The target was a WXG100-family protein ("proteins of 100 residues with WXG") from Thermoclostridium caenicola.

Target sequence: MKMHVDPDRIEELGRQLKNFSYNIEDMYQYVYNMVTRLVETVEAKYHESYVRANTRALKEALGRLRNNTETAYRNLQDLAMFAINSASGYREKEYQIANRSRKTHWKHRNR

Starting nanobody, numbered sequentially along the chain: QVQLQESGGGLVQAGGSLRLSCAASGSIFSDNVMGWYRQAPGKEREFVAAISLFGRTNYADSVKGRFTISRDNAKNTVYLQMNSLKPEDTAVYYCAVLDNGTYRALYWGQGTQVTVSS

The predicted pose of the binder on its target:
């Protein structure tokens, strides 16, 4: 049994994964803007040392989120590109098969 | 407070290449879109290229395929590789920190002159 692969569905998956990666970056940017605005507001209003300790901890957590989010982004980009490249390869294989079949049919008809 | 230091400008023959650098220093809140604008004599400042934190790029149509923007987040530095330069690329090039949503410049560098001779 030969599994038939639909290149159009595979390419669509790749495009969806790429769009998800852009959403992941957008989510981080939203959180970054919100956290940095909060830190700036709090540090401007309150001057106690424990406030600086708390905002430092929050900044460090944001840094960990940045790194984890970037890893997810890059894995999604890699998977998207794998799907898109695979679709191209399957289309080429289908073209080669159809072209070989067309040449065989033409050859038998003319002889 | 973010400070931007540009370098790499100069005089080059048409068809040549230059690489601009812009180092950002200051605030720990430097996770911004970075970009380049340019201003030719007698013209308005125009967008050239932008790069997001994770490396998503955008280019003006006039430079697409010839210019490449990149960034090194560990060094807080953005680069503009300019290939196949034309006399029309002659301008002062400004590094900028850009707003994530609008790409409007929030902070500007001092600019570096690029002159492309025919």
């Amino acid at each position: 049994m030969k599994m038939h692969v639909d290149p159009d569905r595979i390419e669509e998956l790749g495009r969806q994964l790429k769009n998800f990666s852009y959403n992941i970056e957008d989510m981080y940017q939203y959180v970054y803007n919100m956290v940095t605005r909060l830190v700036e507001t709090v540090e401007a209003k309150y001057h106690e040392s424990y406030v600086r300790a708390n905002t430092r901890a929050l900044k460090e957590a944001l840094g960990r989120l940045r790194n984890n989010t970037e890893t997810a982004y890059r894995n999604l980009q890699d998977l998207a590109m794998f799907a898109i490249n695979s679709a191209s390869g399957y289309r080429e294989k289908e073209y080669q098969i159809a072209n070989r079949s067309r040449k065989t049919h033409w050859k038998h008809r003319n002889r | 407070q973010v400070q931007l230091q540009e370098s790499g400008g100069g005089l080059v023959q048409a068809g040549g290449s230059l690489r601009l650098s812009c180092a950002a220093s200051g605030s720990i809140f430097s996770d911004n879109v970075m970009g380049w604008y340019r201003q030719a004599p007698g013209k308005e400042r125009e967008f050239v290229a932008a790069i997001s934190l994770f490396g998503r790029t955008n280019y003006a149509d006039s430079v697409k395929g010839r210019f490449t923007i990149s960034r090194d987040n560990a060094k807080n530095t953005v680069y503009l590789q300019m290939n196949s330069l034309k006399p029309e690329d002659t301008a002062v090039y400004y590094c900028a920190v850009l707003d994530n949503g609008t790409y409007r410049a929030l902070y500007w560098g001092q600019g570096t002159q690029v002159t492309v001779s025919s």

All structures and binding outcomes here were computed predictions, with nothing measured at the bench.

F54→G, in the binder's CDR2, was predicted to weaken binding sharply. The phenylalanine ring had rested against target E25, Y28, T69, E70 and Y73, while its backbone hydrogen-bonded to target E25 and R74. With glycine, the binder could not be placed reliably. Removing the ring and loosening the backbone probably cost it an anchor.

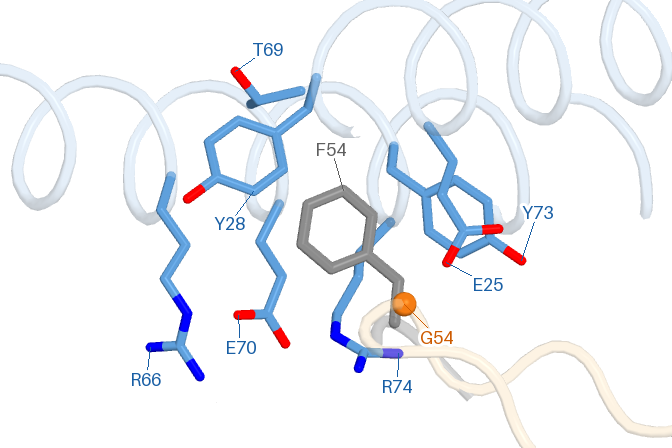
F54→G overlaid on the earlier pose near target E25, Y28 and Y73, with the old side chain gray, the new one orange and target residues blue. The close-ups each come from a single predicted structure, whose polar contacts are dashed; some don't hold up in repeat predictions, and the text doesn't count them.

F29→E/D31→W/F54→R ranked far lower than the incumbent, the best design so far. In CDR1, binder F29 had lain against target Y32, T36 and K59, and binder D31 had formed a hydrogen bond to target Y28 and a salt bridge to target R66. The variant swapped two rings for charges and an acid for a bulky ring. It had no dependable pose, and no single substitution could be blamed.

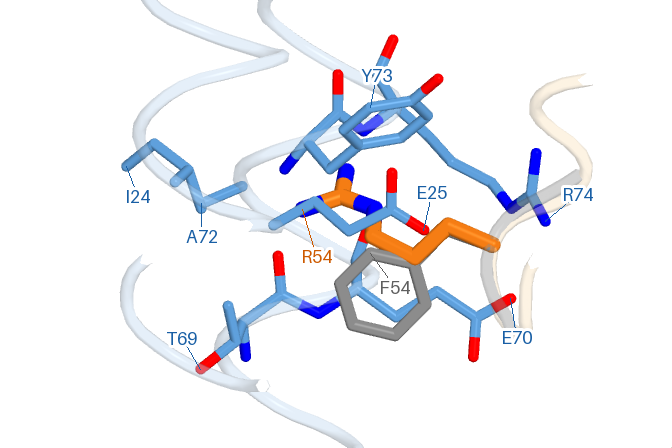
F54→R overlaid on the earlier pose, near target E25, E70, Y73 and R74.

D31→T/S52→F/F54→Y was expected to hurt badly. Binder S52 had hydrogen-bonded to target E25, which a phenylalanine side chain cannot do, and threonine lacked the charge to pair with target R66. No convincing complex emerged, so the effect of the modest change to tyrosine remained unknown.

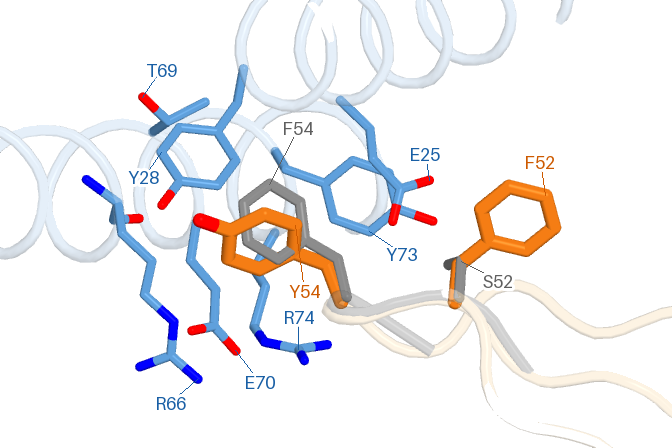
F54→Y and S52→F overlaid on the earlier pose, near target E25, Y28 and Y73.

R56→F was predicted to be strongly deleterious. This CDR2 arginine had leaned on target Y22, yet an aromatic replacement left the binding mode unresolved. With target E25 and D26 nearby, the positive charge may have mattered more than the one listed contact suggested.

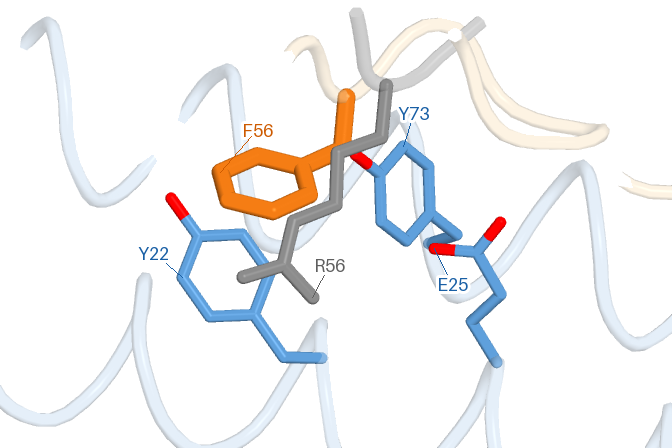
R56→F beside target Y22, E25 and Y73.

F29→V/D31→A/F54→I ranked much lower. Smaller aliphatic groups replaced both binder rings, and alanine removed the carboxylate that had engaged target Y28 and R66. The variant found no settled position, suggesting that hydrophobicity alone could not replace this combination of shape and charge.

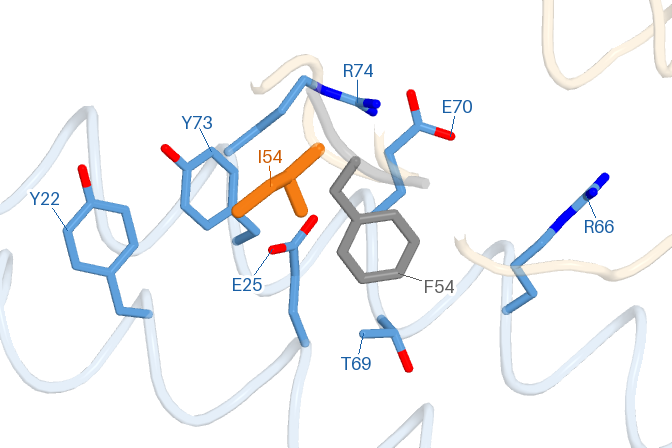
F54→I among target E25, T69, E70 and Y73.

G101→K, in CDR3, was predicted to be neutral. Neither glycine nor lysine kept up a contact with the target, which fitted the lack of effect. The starting design remained the incumbent.

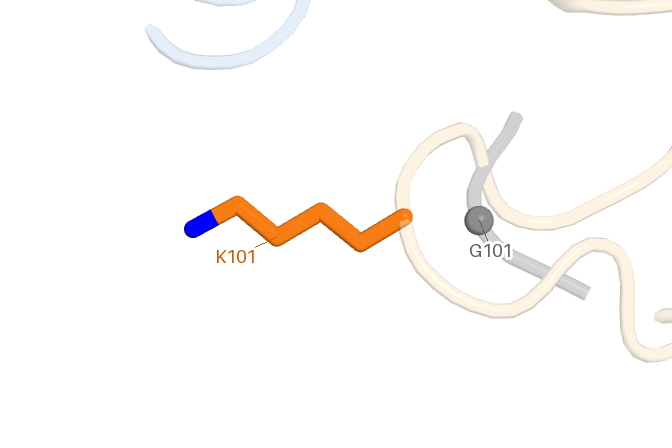
G101→K, with no target residue near enough to draw.

M34→K, in CDR1, was predicted to strengthen binding, and the variant became the incumbent. Neither side chain touched the target consistently, so direct contacts did not explain the gain. An indirect effect on the loop was possible.

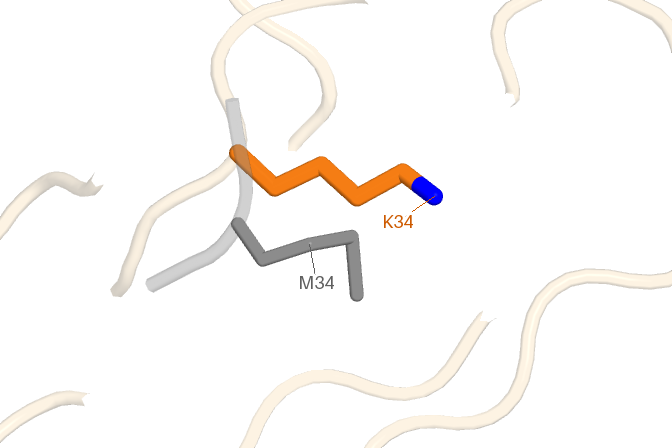
M34→K, with no target residue close enough to appear.

D31→M/R56→K/N100→K was expected to be very harmful. In the new incumbent, binder R56 formed salt bridges with target E25 and D26, binder N100 hydrogen-bonded to target Q29, and binder D31 still paired with target R66. Lysine preserved the charge at position 56, but methionine erased it at 31. No trustworthy pose was obtained to help separate the effects.

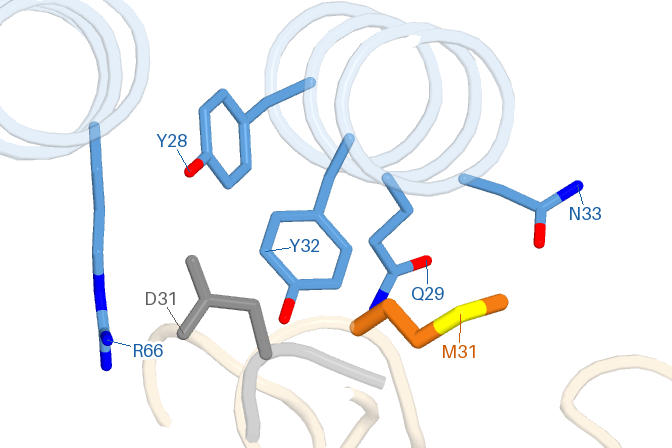
D31→M near target Y28, Q29, Y32 and R66.

V33→P/S52→T/G101→K ranked higher, and all three substitutions joined K34 in the incumbent. Binder P33 grazed target Q29, where valine had made no lasting contact. Binder T52 preserved the hydrogen bond to target E25, and binder K101 now reached target Y30. Proline may have stiffened CDR1, but the credit could not be divided, and the lysine had earlier been neutral on its own.

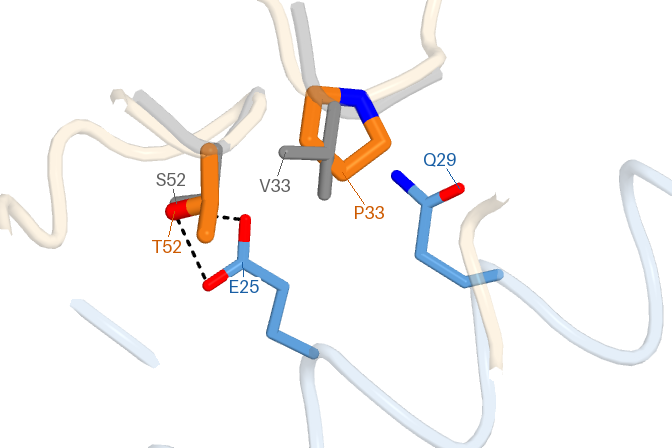
S52→T and V33→P with target E25 and Q29.

L53→T/F54→I/N100→Y was predicted to weaken binding greatly. Binder L53 had nestled against target Y28 and R66, next to the F54 ring, and binder N100 had hydrogen-bonded to target Q29. The variant could not be docked with any certainty. Shrinking both CDR2 side chains was a plausible cause, though nothing here isolated it from the CDR3 change.

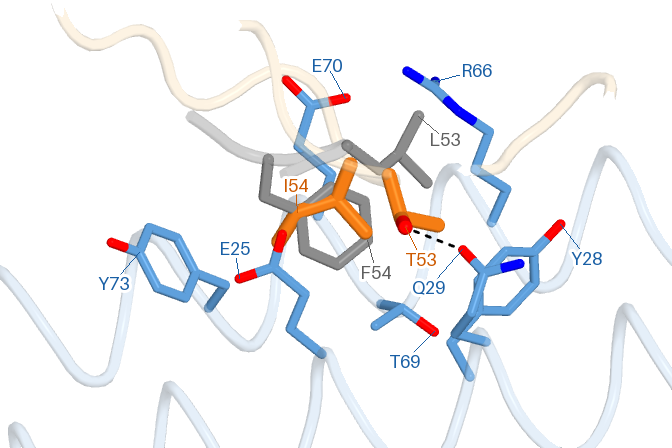
F54→I and L53→T near target E25, Y28, R66 and Y73.

D31→M on its own ranked far lower. The aspartate had tied together target Y28, Q29, Y32 and R66 through hydrogen bonds, close contact and a salt bridge, whereas methionine retained only contact with Y32. Binder F29 and S30 also lost their backbone hydrogen bonds to target Y32, and binder L53 lost touch with target R66. The carboxylate therefore seemed to hold its neighbors in place as well.

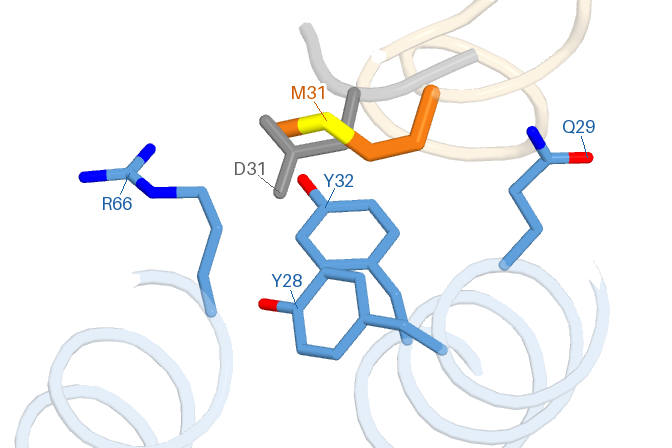
D31→M facing target Y28, Q29, Y32 and R66.

I28→T/L53→F/F54→I was predicted to be highly deleterious. Binder I28, in CDR1, had touched target E40, and threonine offered less nonpolar surface there. The other substitutions effectively moved the CDR2 ring from position 54 to 53. The pose became uncertain, so that shift evidently offered no rescue in this combination.

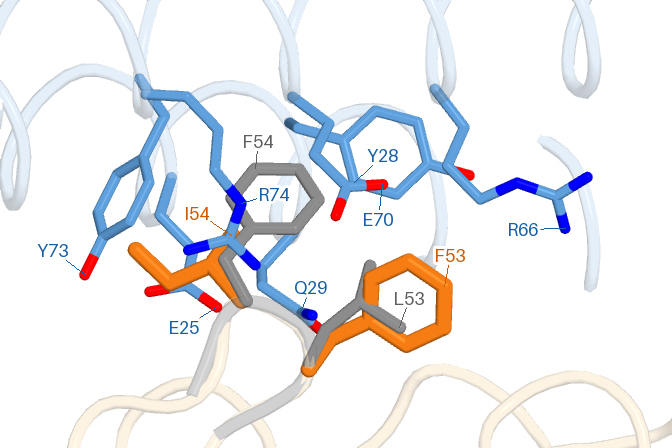
F54→I and L53→F overlaid on the earlier pose, near target E25, Y28, R66 and Y73.

N32→W was expected to hurt. The binder's asparagine had only brushed target Q29 and Y32, while tryptophan pressed against target Y32 and N33. However, the backbone hydrogen bonds from binder F29 and S30 to target Y32 gave way to one from binder I28. The bulky ring appeared to gain contact at the price of displacing CDR1.

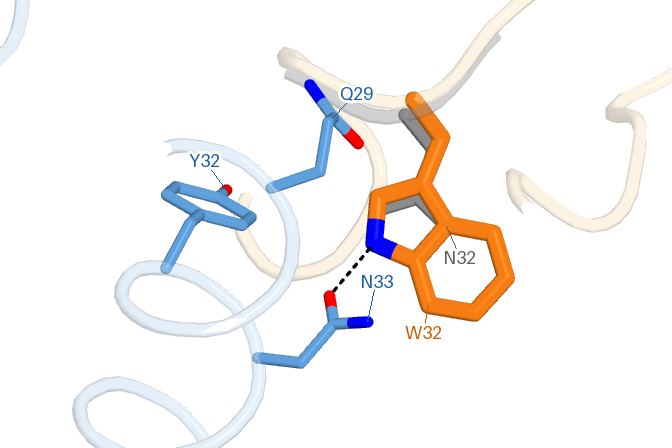
N32→W beside target Q29, Y32 and N33.

D31→R/F54→S/N100→G ranked far lower, and the binder adopted a different pose. Binder R31 formed salt bridges with target E25 and E70 but sat near the like charges of target R66 and R74. Binder S54 moved to target Y22, N23 and D26, and binder G100 scarcely reached target Q29. The new polar contacts apparently did not make up for the original arrangement.

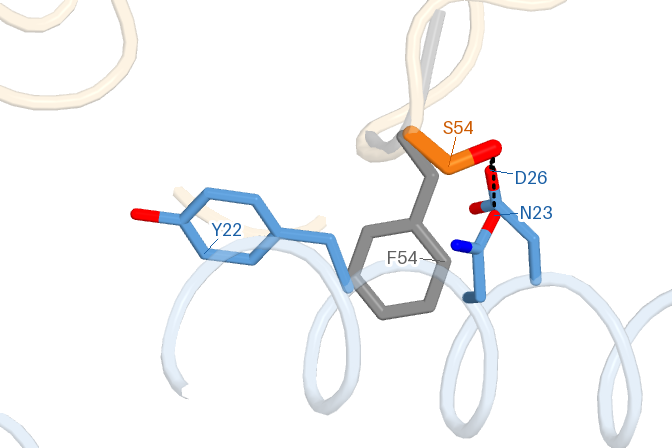
F54→S near target Y22, N23 and D26, with the old binder overlaid on the new pose.

D31→F was predicted to be severely harmful. Like methionine, phenylalanine kept contact with target Y32 but gave up the bonds to target Y28, Q29 and R66. The backbone bonds from binder F29 and S30 to target Y32 vanished again. Despite the surrounding tyrosines, this site seemed to call for a polar, preferably acidic, group.

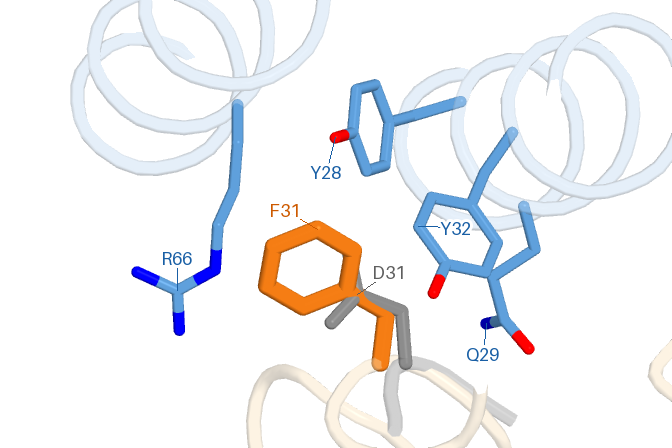
D31→F among target Y28, Q29, Y32 and R66.

F29→L was predicted to be harmless, though no improvement, and was not kept. In this incumbent, binder F29 engaged target Y32 only through a backbone hydrogen bond, and leucine made just glancing contact with that residue. The ring was probably contributing little at this stage.

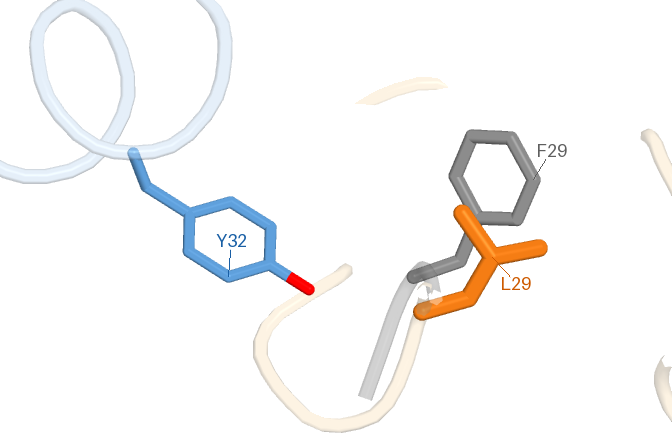
F29→L next to target Y32.

F54→W/R56→M/K101→F ranked lower. Binder W54 retained the phenylalanine's contacts, added contact with target Y28 and hydrogen-bonded to target E70. Binder F101 spread across target Q29, Y30 and N33, while binder N100 lay less closely against Q29. Binder M56 touched target Y22 and E25 but could not form arginine's salt bridges to E25 and D26. That loss may have outweighed the added contact, although it was not tested separately.

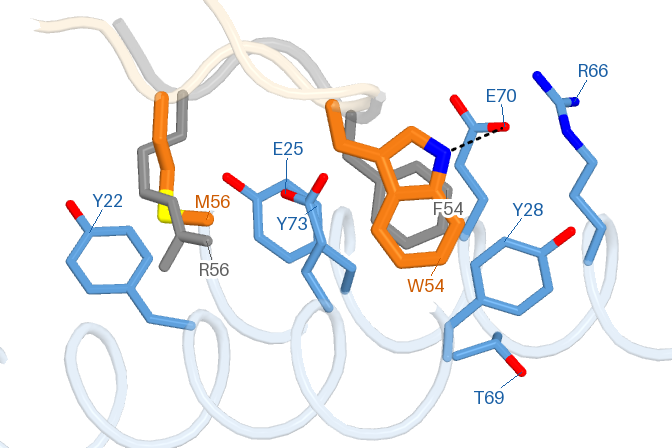
F54→W and R56→M near target Y22, E25, E70 and Y73.

N100→Y was predicted to be beneficial and was adopted into the incumbent. The binder traded asparagine's hydrogen bonds to target Q29 for a ring lying across target Q29, Y30 and N33. Binder F29 also gained contact with target N33, T36 and R37. Broad coverage seemed to suit this stretch of helix better than a small polar group, suggesting that the CDR2 substitutions had been the problem in L53→T/F54→I/N100→Y.

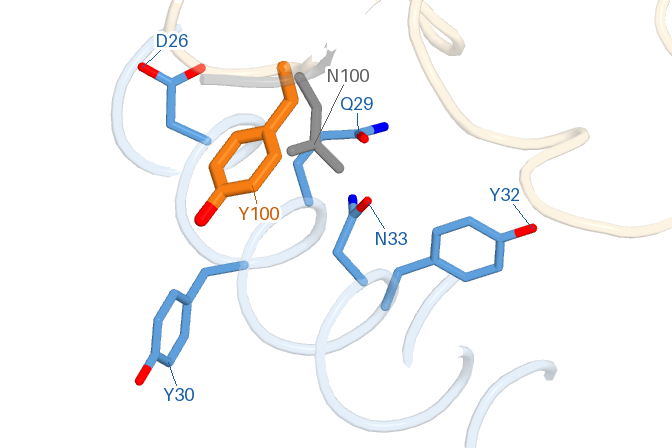
N100→Y alongside target Q29, Y30 and N33.

S30→A/D31→Q/F54→W was expected to weaken binding. Binder Q31 kept hydrogen bonds to target Y28 and Q29 but lost the salt bridge to target R66. Binder positions 29, 30 and 31 all lost their backbone bonds to target Y32, and binder F29 slipped off target N33 and T36. Binder W54 again reached target Y28 and E70, so the loosened CDR1 was the likelier, though unproven, cause.

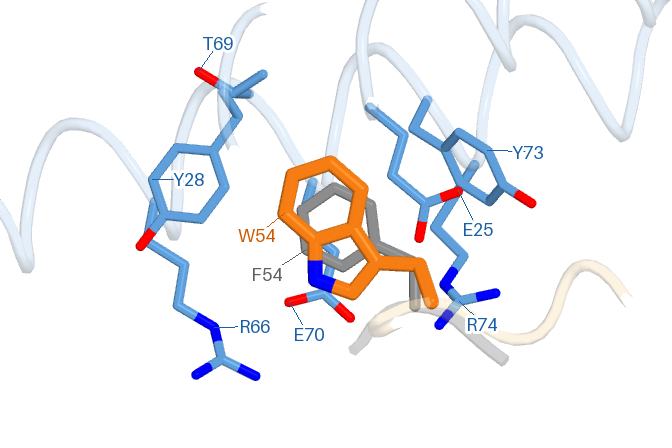
F54→W among target E25, Y28, E70 and Y73.

The best design overall carried V33→P/M34→K/S52→T/N100→Y/G101→K. It ranked far higher than the start, with a moderately confident predicted interface.

Final sequence: QVQLQESGGGLVQAGGSLRLSCAASGSIFSDNPKGWYRQAPGKEREFVAAITLFGRTNYADSVKGRFTISRDNAKNTVYLQMNSLKPEDTAVYYCAVLDYKTYRALYWGQGTQVTVSS

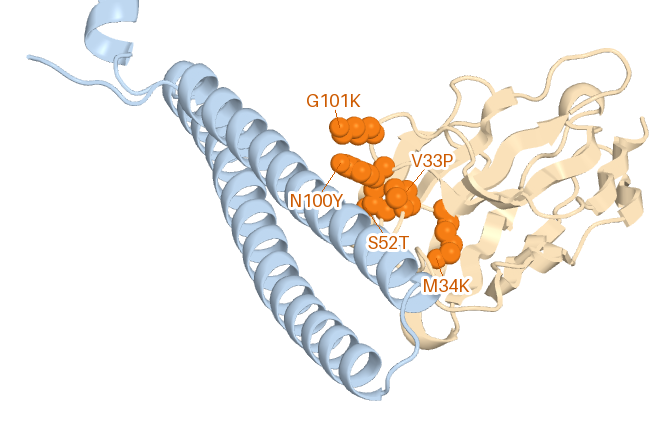
The whole final complex, with the target pale blue, the binder pale orange and side chains that differ from the start as orange spheres.

On this helical surface, the predictions favored two main anchors. One was an aspartate at binder position 31, pairing with target R66, hydrogen-bonding to target Y28 and apparently keeping the CDR1 backbone against target Y32. The other was a phenylalanine at binder position 54, set among target E25, T69, E70 and Y73. Tryptophan also fitted there, but appeared only in combinations that ranked lower.

Around these, the favored binder had a small hydroxyl side chain at 52 for target E25, leucine at 53 against target Y28 and R66, and arginine at 56 near target Y22 and the acidic E25 and D26. A tyrosine at binder position 100, covering target Q29, Y30 and N33, was expected to help. So was lysine at binder position 34, for reasons the contacts did not reveal, while P33, T52 and K101 were supported only as a group.

The predictions argued against hydrophobic replacements for binder D31, stripping the side chain from F54, exchanging R56 for phenylalanine and crowding binder position 32 with tryptophan. Added contact tended not to pay when it came with the loss of a salt bridge or of the CDR1 backbone bonds to target Y32.